# Antibody Fv variants against a Chitinophagaceae immunity 53 family protein

Target, an immunity 53 family protein from Chitinophagaceae: MISWIEQWFFENCDGYWEHENSISIQTSDNPGWIVEIDLSNTQLQDLSIPYSVIEISDRDWIGYSVVNKKFTGVGDIFKLEKIIELFKTLVDKYTGFQ

Starting Fv, with heavy (HC) and light (LC) chains each numbered sequentially: VH: DVQLQESGPSLVKPSQTLSLTCSVTGDSISYEKWSWIRKFPGNRLEYMGFVAYYDLTEYNPSLKSRISITRDTSKNQYYLDLNSVTTEDTATYYCANAALEYWGQGTLVTVSA VL: DIVLTQSPATLSVTPGNSVSLSCRASQSVGSRLHWYQQKSHESPRLLIKYASESVSGIPSRFSGSGSGTDFTLSINSVETEDFGMYFCQQSFSQIPTFGGGTKLEIK

A model of the two together, with the target as the first chain:
């Protein structure tokens, strides 16, 4: 997953975009993870997905949204890679380019 | 600021390899994408490809079997090799930075027998 | 490939008048569209980046608008130094493409 998001970021670089757009990964107070990916001027910029969460237990949950040109993924302490996988699924589903 | 300068032969025979050098001053080539572009007679511009850090490359699919872009960071230079040229490769060749903001002056390369 | 179609191919104008040049993309490029001027025997000169962003050293009479597939370069009160070729370029795909150009010439 890490090499995949590196490649996705590199493919979006045009000499300007990479200086205005960011990926952030932070811990949350739940505890858990918050992953935010700016989608401005990407193939996903017009995607709109309301927040949803799948919660199996207090220790097994994952949620995401795409709102205002931003992907936000959240999950428990063991979901960081799964959040990035979820983002990859969105890229694969909503882009016609490889 | 950043300056780019193309150099190489102005005349190449069909079936030979066209080889050009871009010399960059005012910035290091180690840290971003560095491009080759050509302009055909009749004012059509074609992006050819880039070389980036870690020697990562991407090429225009129309050229992919014939093109190689390489760099030498110790000389602050990057290179274009275009194999098996024909008269249709006659163009002015430019090097440019990733943003296509800084361009070399261009070098006309004529392919003829 | 993303095809950029520029129109008109040639635009004749009297100095002092204003003009608009069109660039249409075959698919959305967001705001990743840039405008260049090229005079004879010169390299392309960046005029507008990201559809509408100004570039240092470019006269304020040049402005850009649009997003998605339809883009316009506007030149308010054309000066004699503005005659030449104008190109649009997209950086949405990893391999950029250019439009076919618009020649701006004196009427």
């Amino acid at each position: 997953m890490i090499s995949w998001i590196e490649q996705w970021f590199f493919e979006n670089c045009d000499g300007y975009w990479e200086h205005e757009n960011s990926i952030s990964i932070q811990t949350s107070d739940n505890p858990g993870w918050i992953v935010e990916i700016d989608l401005s001027n990407t193939q996903l910029q017009d995607l709109s997905i309301p927040y949803s969460v799948i919660e199996i237990s207090d220790r097994d949950w994952i949620g995401y949204s795409v709102v205002n040109k931003k992907f936000t993924g959240v999950g428990d302490i063991f979901k960081l890679e799964k959040i990035i996988e979820l983002f990859k699924t969105l890229v694969d589903k909503y882009t016609g380019f490889q | 600021d950043v300056q780019l300068q193309e150099s190489g032969p102005s005349l190449v025979k069909p079936s030979q390899t066209l080889s050009l050098t871009c010399s960059v001053t005012g910035d290091s080539i180690s840290y971003e994408k560095w491009s080759w572009i050509r302009k055909f007679p009749g004012n059509r511009l074609e992006y050819m490809g880039f070389v980036a850090y870690y020697d990562l490359t991407e090429y225009n699919p129309s050229l992919k079997s014939r093109i190689s872009i390489t760099r030498d960071t110790s000389k602050n230079q990057y290179y274009l090799d275009l194999n098996s040229v024909t008269t249709e490769d006659t163009a002015t060749y430019y090097c440019a930075n990733a943003a296509l903001e800084y361009w070399g002056q261009g070098t006309l390369v004529t392919v003829s027998a | 490939d993303i095809v950029l179609t520029q129109s008109p191919a040639t635009l004749s104008v009297t100095p002092g008048n204003s003009v608009s040049l069109s660039c249409r993309a075959s698919q959305s490029v967001g705001s990743r569209l840039h405008w260049y001027q090229q005079k004879s025997h010169e390299s392309p000169r960046l005029l507008i980046k990201y559809a509408s962003e100004s570039v240092s050293g470019i006269p304020s009479r040049f402005s850009g608008s649009g997003s998605g597939t339809d883009f316009t370069l506007s030149i308010n009160s054309v000066e004699t130094e503005d005659f030449g070729m104008y190109f649009c370029q997209q950086s949405f795909s990893q391999i950029p493409t250019f439009g076919g150009g618009t020649k701006l010439e004196i009427k």

All structures and binding effects described here are predicted by computation, and none has been measured.

## 1. HC L56→Q + HC A99→V + LC S91→Y

In the starting design, HC L56 in CDR-H2 lies against target F10, HC A99 in CDR-H3 rests on target G15 and Y16, and LC S91 in CDR-L3 hydrogen-bonds to target D14. The variant underperforms the start in silico and is dropped. It yields no reliable pose, so its contacts cannot be read. Crowding near target D14–Y16 is plausible, but no single replacement can be blamed.

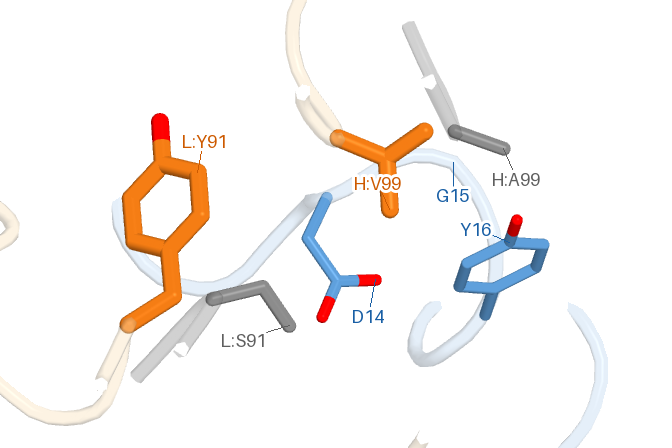
HC A99→V and LC S91→Y beside target D14, G15 and Y16, with old side chains gray, new ones orange and target residues blue. In every panel, a dashed line is a polar contact in that particular model; the text goes by what most predictions agree on, which may be fewer bonds.

## 2. LC Y50→N + LC F92→Y

LC Y50 in CDR-L2 hydrogen-bonds to target D14 and the W17 backbone and contacts Y16 and N41. LC F92 in CDR-L3 lies against target T42 and Q43. Predicted binding is essentially unchanged, and the starting design is retained.

LC N50 keeps only the Y16 contact, while LC Y92 adds hydrogen bonds to the target backbone at T42 and Q43. The HC A99 backbone also bonds to target Y16. Gains and losses may cancel.

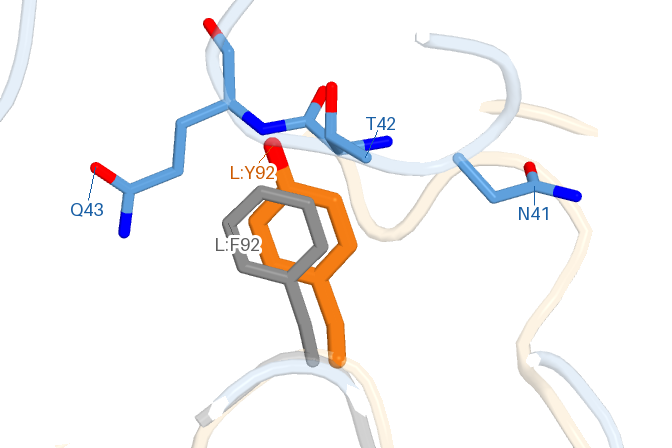
LC F92→Y with target N41, T42 and Q43.

## 3. HC F50→Y + HC A98→N + LC P96→Y

HC F50 in CDR-H2 contacts target F10, HC A98 in CDR-H3 grazes target D14 and G15, and LC P96 in CDR-L3 has no consistent contact. This variant is expected to be a stronger binder and becomes the best design so far.

HC Y50 stays on target F10, and LC Y96 just reaches target C13 and D14. HC N98 hydrogen-bonds to the target C13 backbone and lies against D14, while HC K33 loses its packing against C13. An amide suits exposed backbone and may explain the gain, although it is not tested alone.

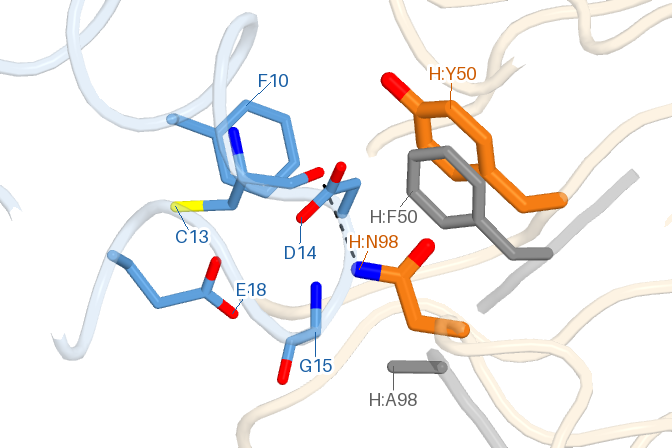
HC A98→N and HC F50→Y with target F10, C13, D14, G15 and E18.

## 4. LC G30→V

LC G30 in CDR-L1 has only marginal contact with target N41 and Q45. With valine, predicted binding is stronger, and the replacement is carried forward.

LC V30 sits against both residues, probably filling space that glycine leaves empty. Even polar side chains offer carbon surfaces for such packing. Elsewhere, LC Y50 gains packing against target D14, and LC F92 loses target T42.

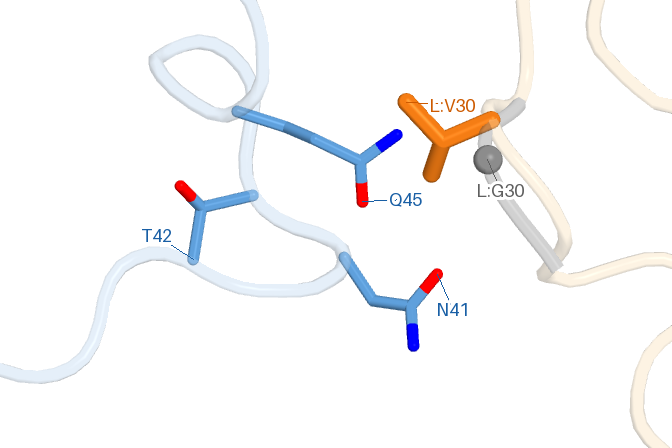
LC G30→V with target N41, T42 and Q45.

## 5. LC Y96→E

LC Y96 lightly contacts target C13 and D14. The glutamate variant underperforms the best design so far in silico, so tyrosine stays.

LC E96 remains at the edge of target D14, where a second carboxylate is likely to be unfavorable. HC N98 also exchanges its hydrogen bond to the target C13 backbone for one to E18.

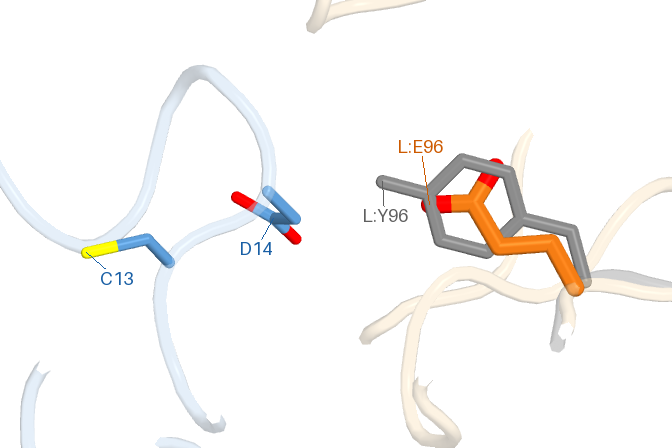
LC Y96→E with target C13 and D14.

## 6. LC K49→I + LC F92→L

The framework residue LC K49 lies against target Y16, and LC F92 against target Q43. Together, the replacements outperform the best design so far in silico, and both are kept.

Each new side chain retains its partner, while LC H34 loses contact with target Y16. Isoleucine may suit that aromatic ring better than a charged lysine does, but the contacts show no clear cause, and the two effects cannot be separated.

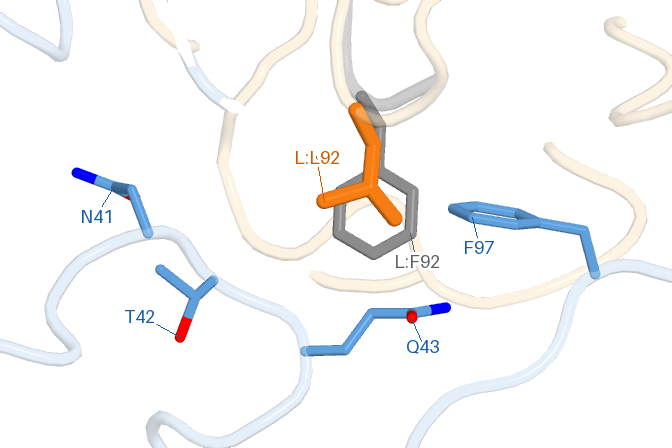
LC F92→L with target N41, T42, Q43 and F97.

## 7. LC S31→E

LC S31 in CDR-L1 now only brushes target N41. The replacement leaves predicted binding about the same and is not adopted.

LC E31 hydrogen-bonds to target N41 through its backbone, as serine does in the starting design. The carboxylate finds no partner, which may be why it adds nothing.

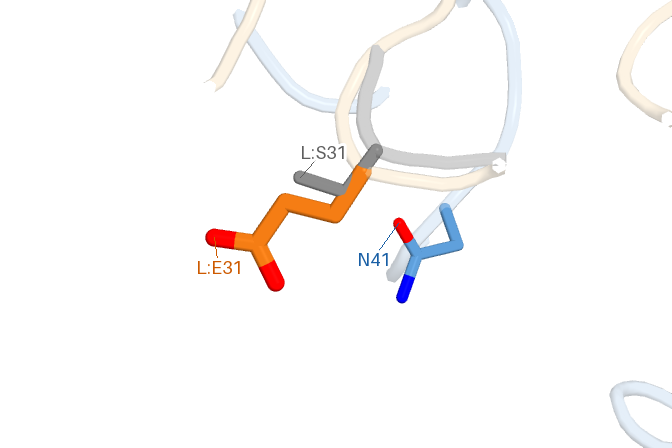
LC S31→E with target N41.

## 8. HC Y53→F + LC S91→T

HC Y53 in CDR-H2 contacts target F10, and LC S91 both touches and hydrogen-bonds to target D14. The variant performs on a par with the best design so far in silico, and neither replacement is kept.

HC F53 has no persistent target contact, whereas LC T91 reproduces the interactions of serine. A small hydroxyl side chain of either kind appears to suit target D14.

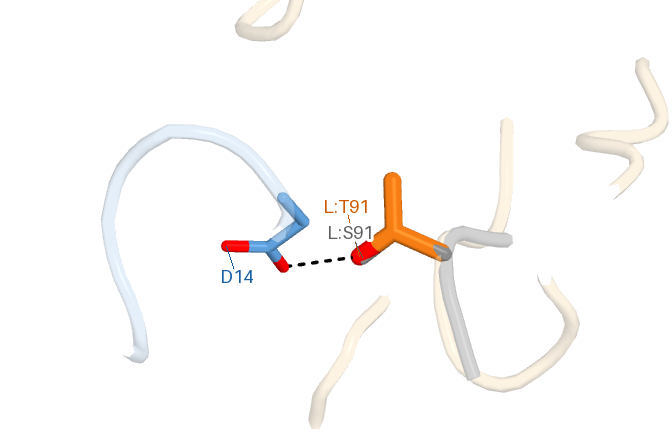
LC S91→T with target D14.

## 9. LC L92→Q

LC L92 rests against target Q43. The glutamine variant is expected to be a weaker binder, and leucine is retained.

LC Q92 still touches target Q43, which LC V30 now also reaches, but forms no hydrogen bond. Partly burying an amide without a partner probably costs more than burying leucine.

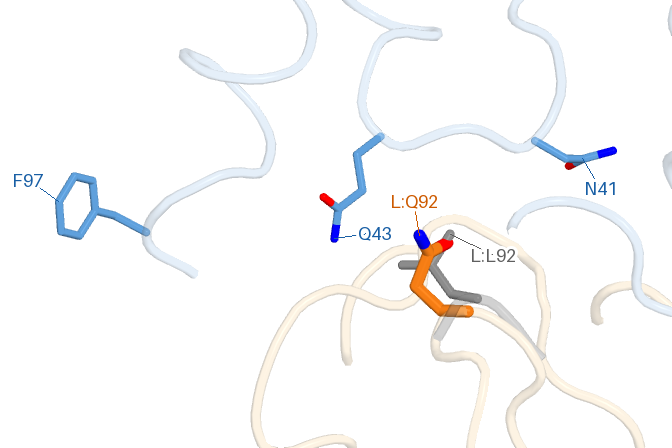
LC L92→Q with target N41, Q43 and F97.

## 10. HC A99→L

HC A99 lies against target G15 and Y16. Leucine makes no appreciable difference to predicted binding, so alanine remains.

HC L99 contacts target D14 and Y16 and forms a main-chain hydrogen bond with the D14 backbone. HC N98, however, loses its bond to the target C13 backbone, suggesting an even exchange.

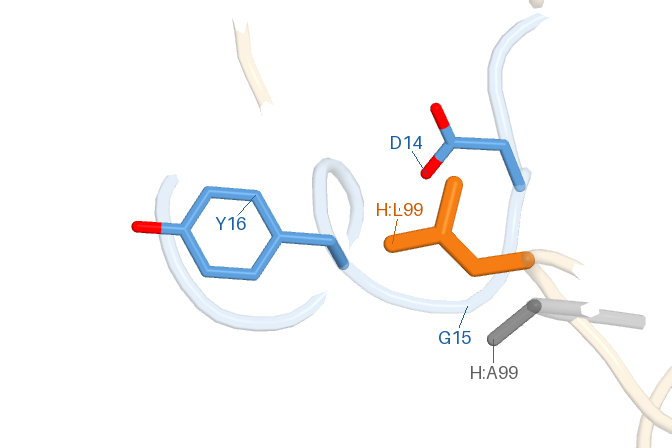
HC A99→L with target D14, G15 and Y16.

## 11. HC A99→Y

The same alanine, against target G15 and Y16, is replaced by an aromatic residue. Predicted binding is weaker than for the best design so far, and the variant is set aside.

HC Y99 keeps both contacts, but HC N98 loses its target C13 bond and its packing against D14. Unlike leucine, the ring appears to disturb its neighbor without compensating locally. New contacts from LC Q27 to target F97 and the Q98 backbone evidently do not offset this.

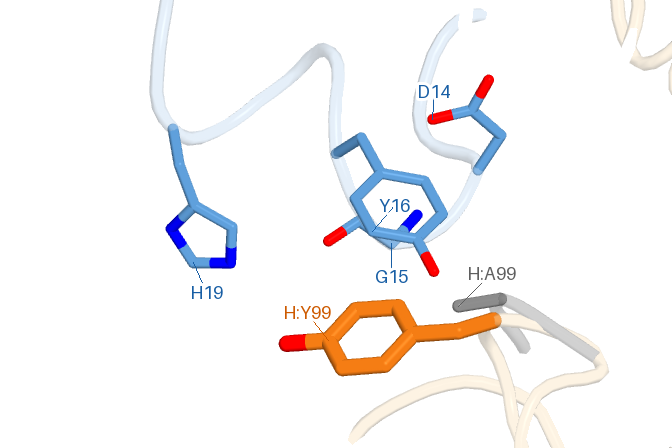
HC A99→Y with target D14, G15, Y16 and H19.

## 12. HC E101→K + LC S31→G

HC E101 in CDR-H3 is at the fringe of target Y16, and LC S31 at the fringe of target N41. The pair outperforms the best design so far in silico and is carried forward.

HC K101 remains peripheral. The LC G31 backbone hydrogen-bonds to target N41, and LC Q27 contacts target F97 and bonds to the Q98 backbone. These interactions also occur in variants 7 or 11 without a net gain, so they are an incomplete explanation. Lysine may complement the acidic target surface, or glycine may relax CDR-L1; neither is tested alone.

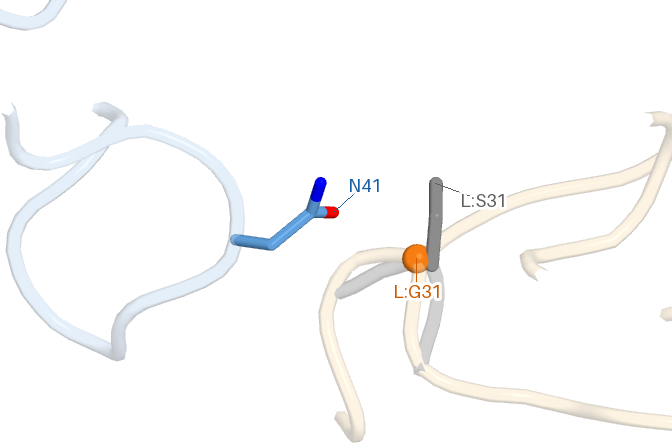
LC S31→G with target N41.

## 13. LC Y50→F + LC S91→D

LC Y50 and LC S91 both hydrogen-bond to target D14, and the tyrosine also contacts target Y16 and N41. Predicted binding is far weaker, and both replacements are discarded.

LC F50 lies against target Y16, W17 and N41 but has no hydroxyl to offer D14, while LC D91 places a negative charge beside that aspartate. LC E53 also approaches the like-charged target E20. HC N98 loses its target C13 bond and G15 contact, although LC L46 gains target Y16. Because variant 2 tolerates losing the LC Y50 bond, repulsion at D14 is a likely contributor, though it is not isolated.

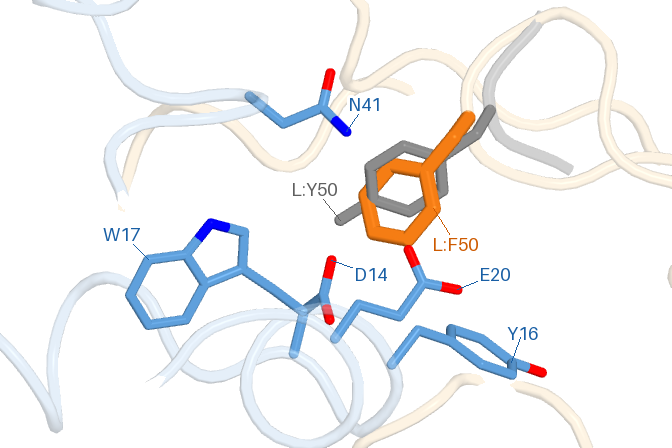
LC Y50→F with target D14, Y16, W17, E20 and N41.

## 14. LC L92→N + LC S93→L

In the best design so far, LC L92 contacts target Q43 and F97, and its CDR-L3 neighbor LC S93 also touches F97. The variant underperforms by a wide margin in silico and is not kept.

LC N92 hydrogen-bonds to target Q43, which also gains interactions with LC V30 and the LC S28 backbone. However, neither new residue holds target F97, LC I2 loses it too, and LC Q27 loses its bond to the target Q98 backbone. Release of the target's C-terminus probably outweighs the added polar contacts.

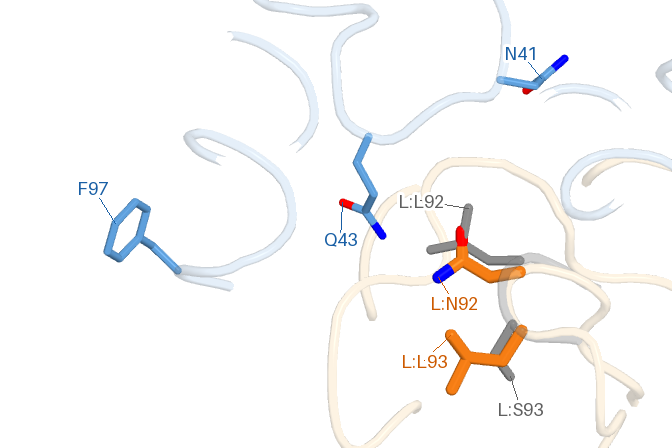
LC L92→N and LC S93→L with target N41, Q43 and F97.

## 15. HC L56→E + HC A99→E + LC S91→R

HC L56 contacts target F10, HC A99 contacts target G15 and Y16, and LC S91 hydrogen-bonds to target D14. This variant is expected to bind more weakly than the best design so far and is dropped.

Both glutamates keep the original contacts, and LC R91 bonds to the target D14 backbone without forming a salt bridge. HC N98 loses its interactions with target C13, D14 and G15, while LC L46 gains target Y16 and LC Y50 gains W17. Charges beside aromatic rings and crowding near D14 are both plausible causes.

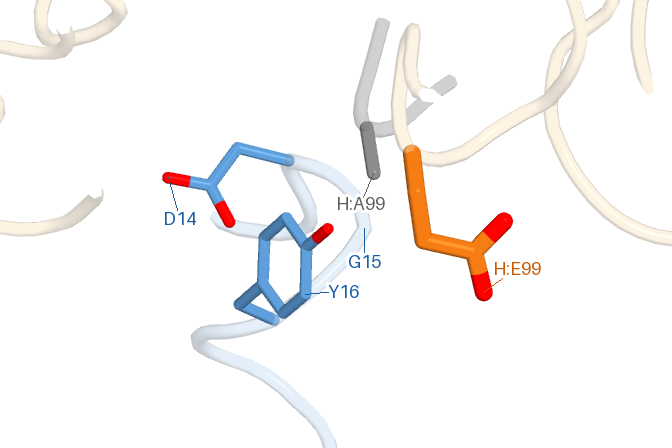
HC A99→E with target D14, G15 and Y16.

## Final design and target preferences

Variant 12 is the best design overall, with a confidently modelled interface and much stronger predicted binding than the start. It carries HC F50→Y + HC A98→N + HC E101→K + LC G30→V + LC S31→G + LC K49→I + LC F92→L + LC P96→Y.

Final sequence: VH: DVQLQESGPSLVKPSQTLSLTCSVTGDSISYEKWSWIRKFPGNRLEYMGYVAYYDLTEYNPSLKSRISITRDTSKNQYYLDLNSVTTEDTATYYCANNALKYWGQGTLVTVSA VL: DIVLTQSPATLSVTPGNSVSLSCRASQSVVGRLHWYQQKSHESPRLLIIYASESVSGIPSRFSGSGSGTDFTLSINSVETEDFGMYFCQQSLSQIYTFGGGTKLEIK

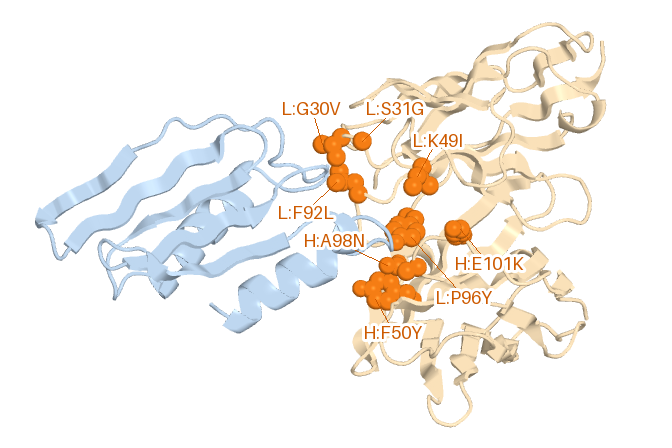
The final complex, with the target pale blue, the binder pale orange and side chains that differ from the start as orange spheres.

The predictions favor surrounding target D14 with complementary partners: a salt bridge from LC R32, a hydroxyl from LC Y50 and a small hydroxyl residue at LC 91. The adjacent target backbone accepts polar contacts from HC K33 and HC N98. Target F10 is covered by the aromatic and aliphatic residues HC Y50, A52, Y53 and L56, and target Y16 by HC A99, LC I49 and LC Y50.

Along target N41–Q45, the favored design has valine at LC 30, glycine at LC 31 and leucine at LC 92. That leucine, with LC S93, I2 and Q27, also holds target F97. The predictions argue against acidic residues near target D14, tyrosine at HC 99, amides at LC 92, and trading the packing around target F97 for extra hydrogen bonds.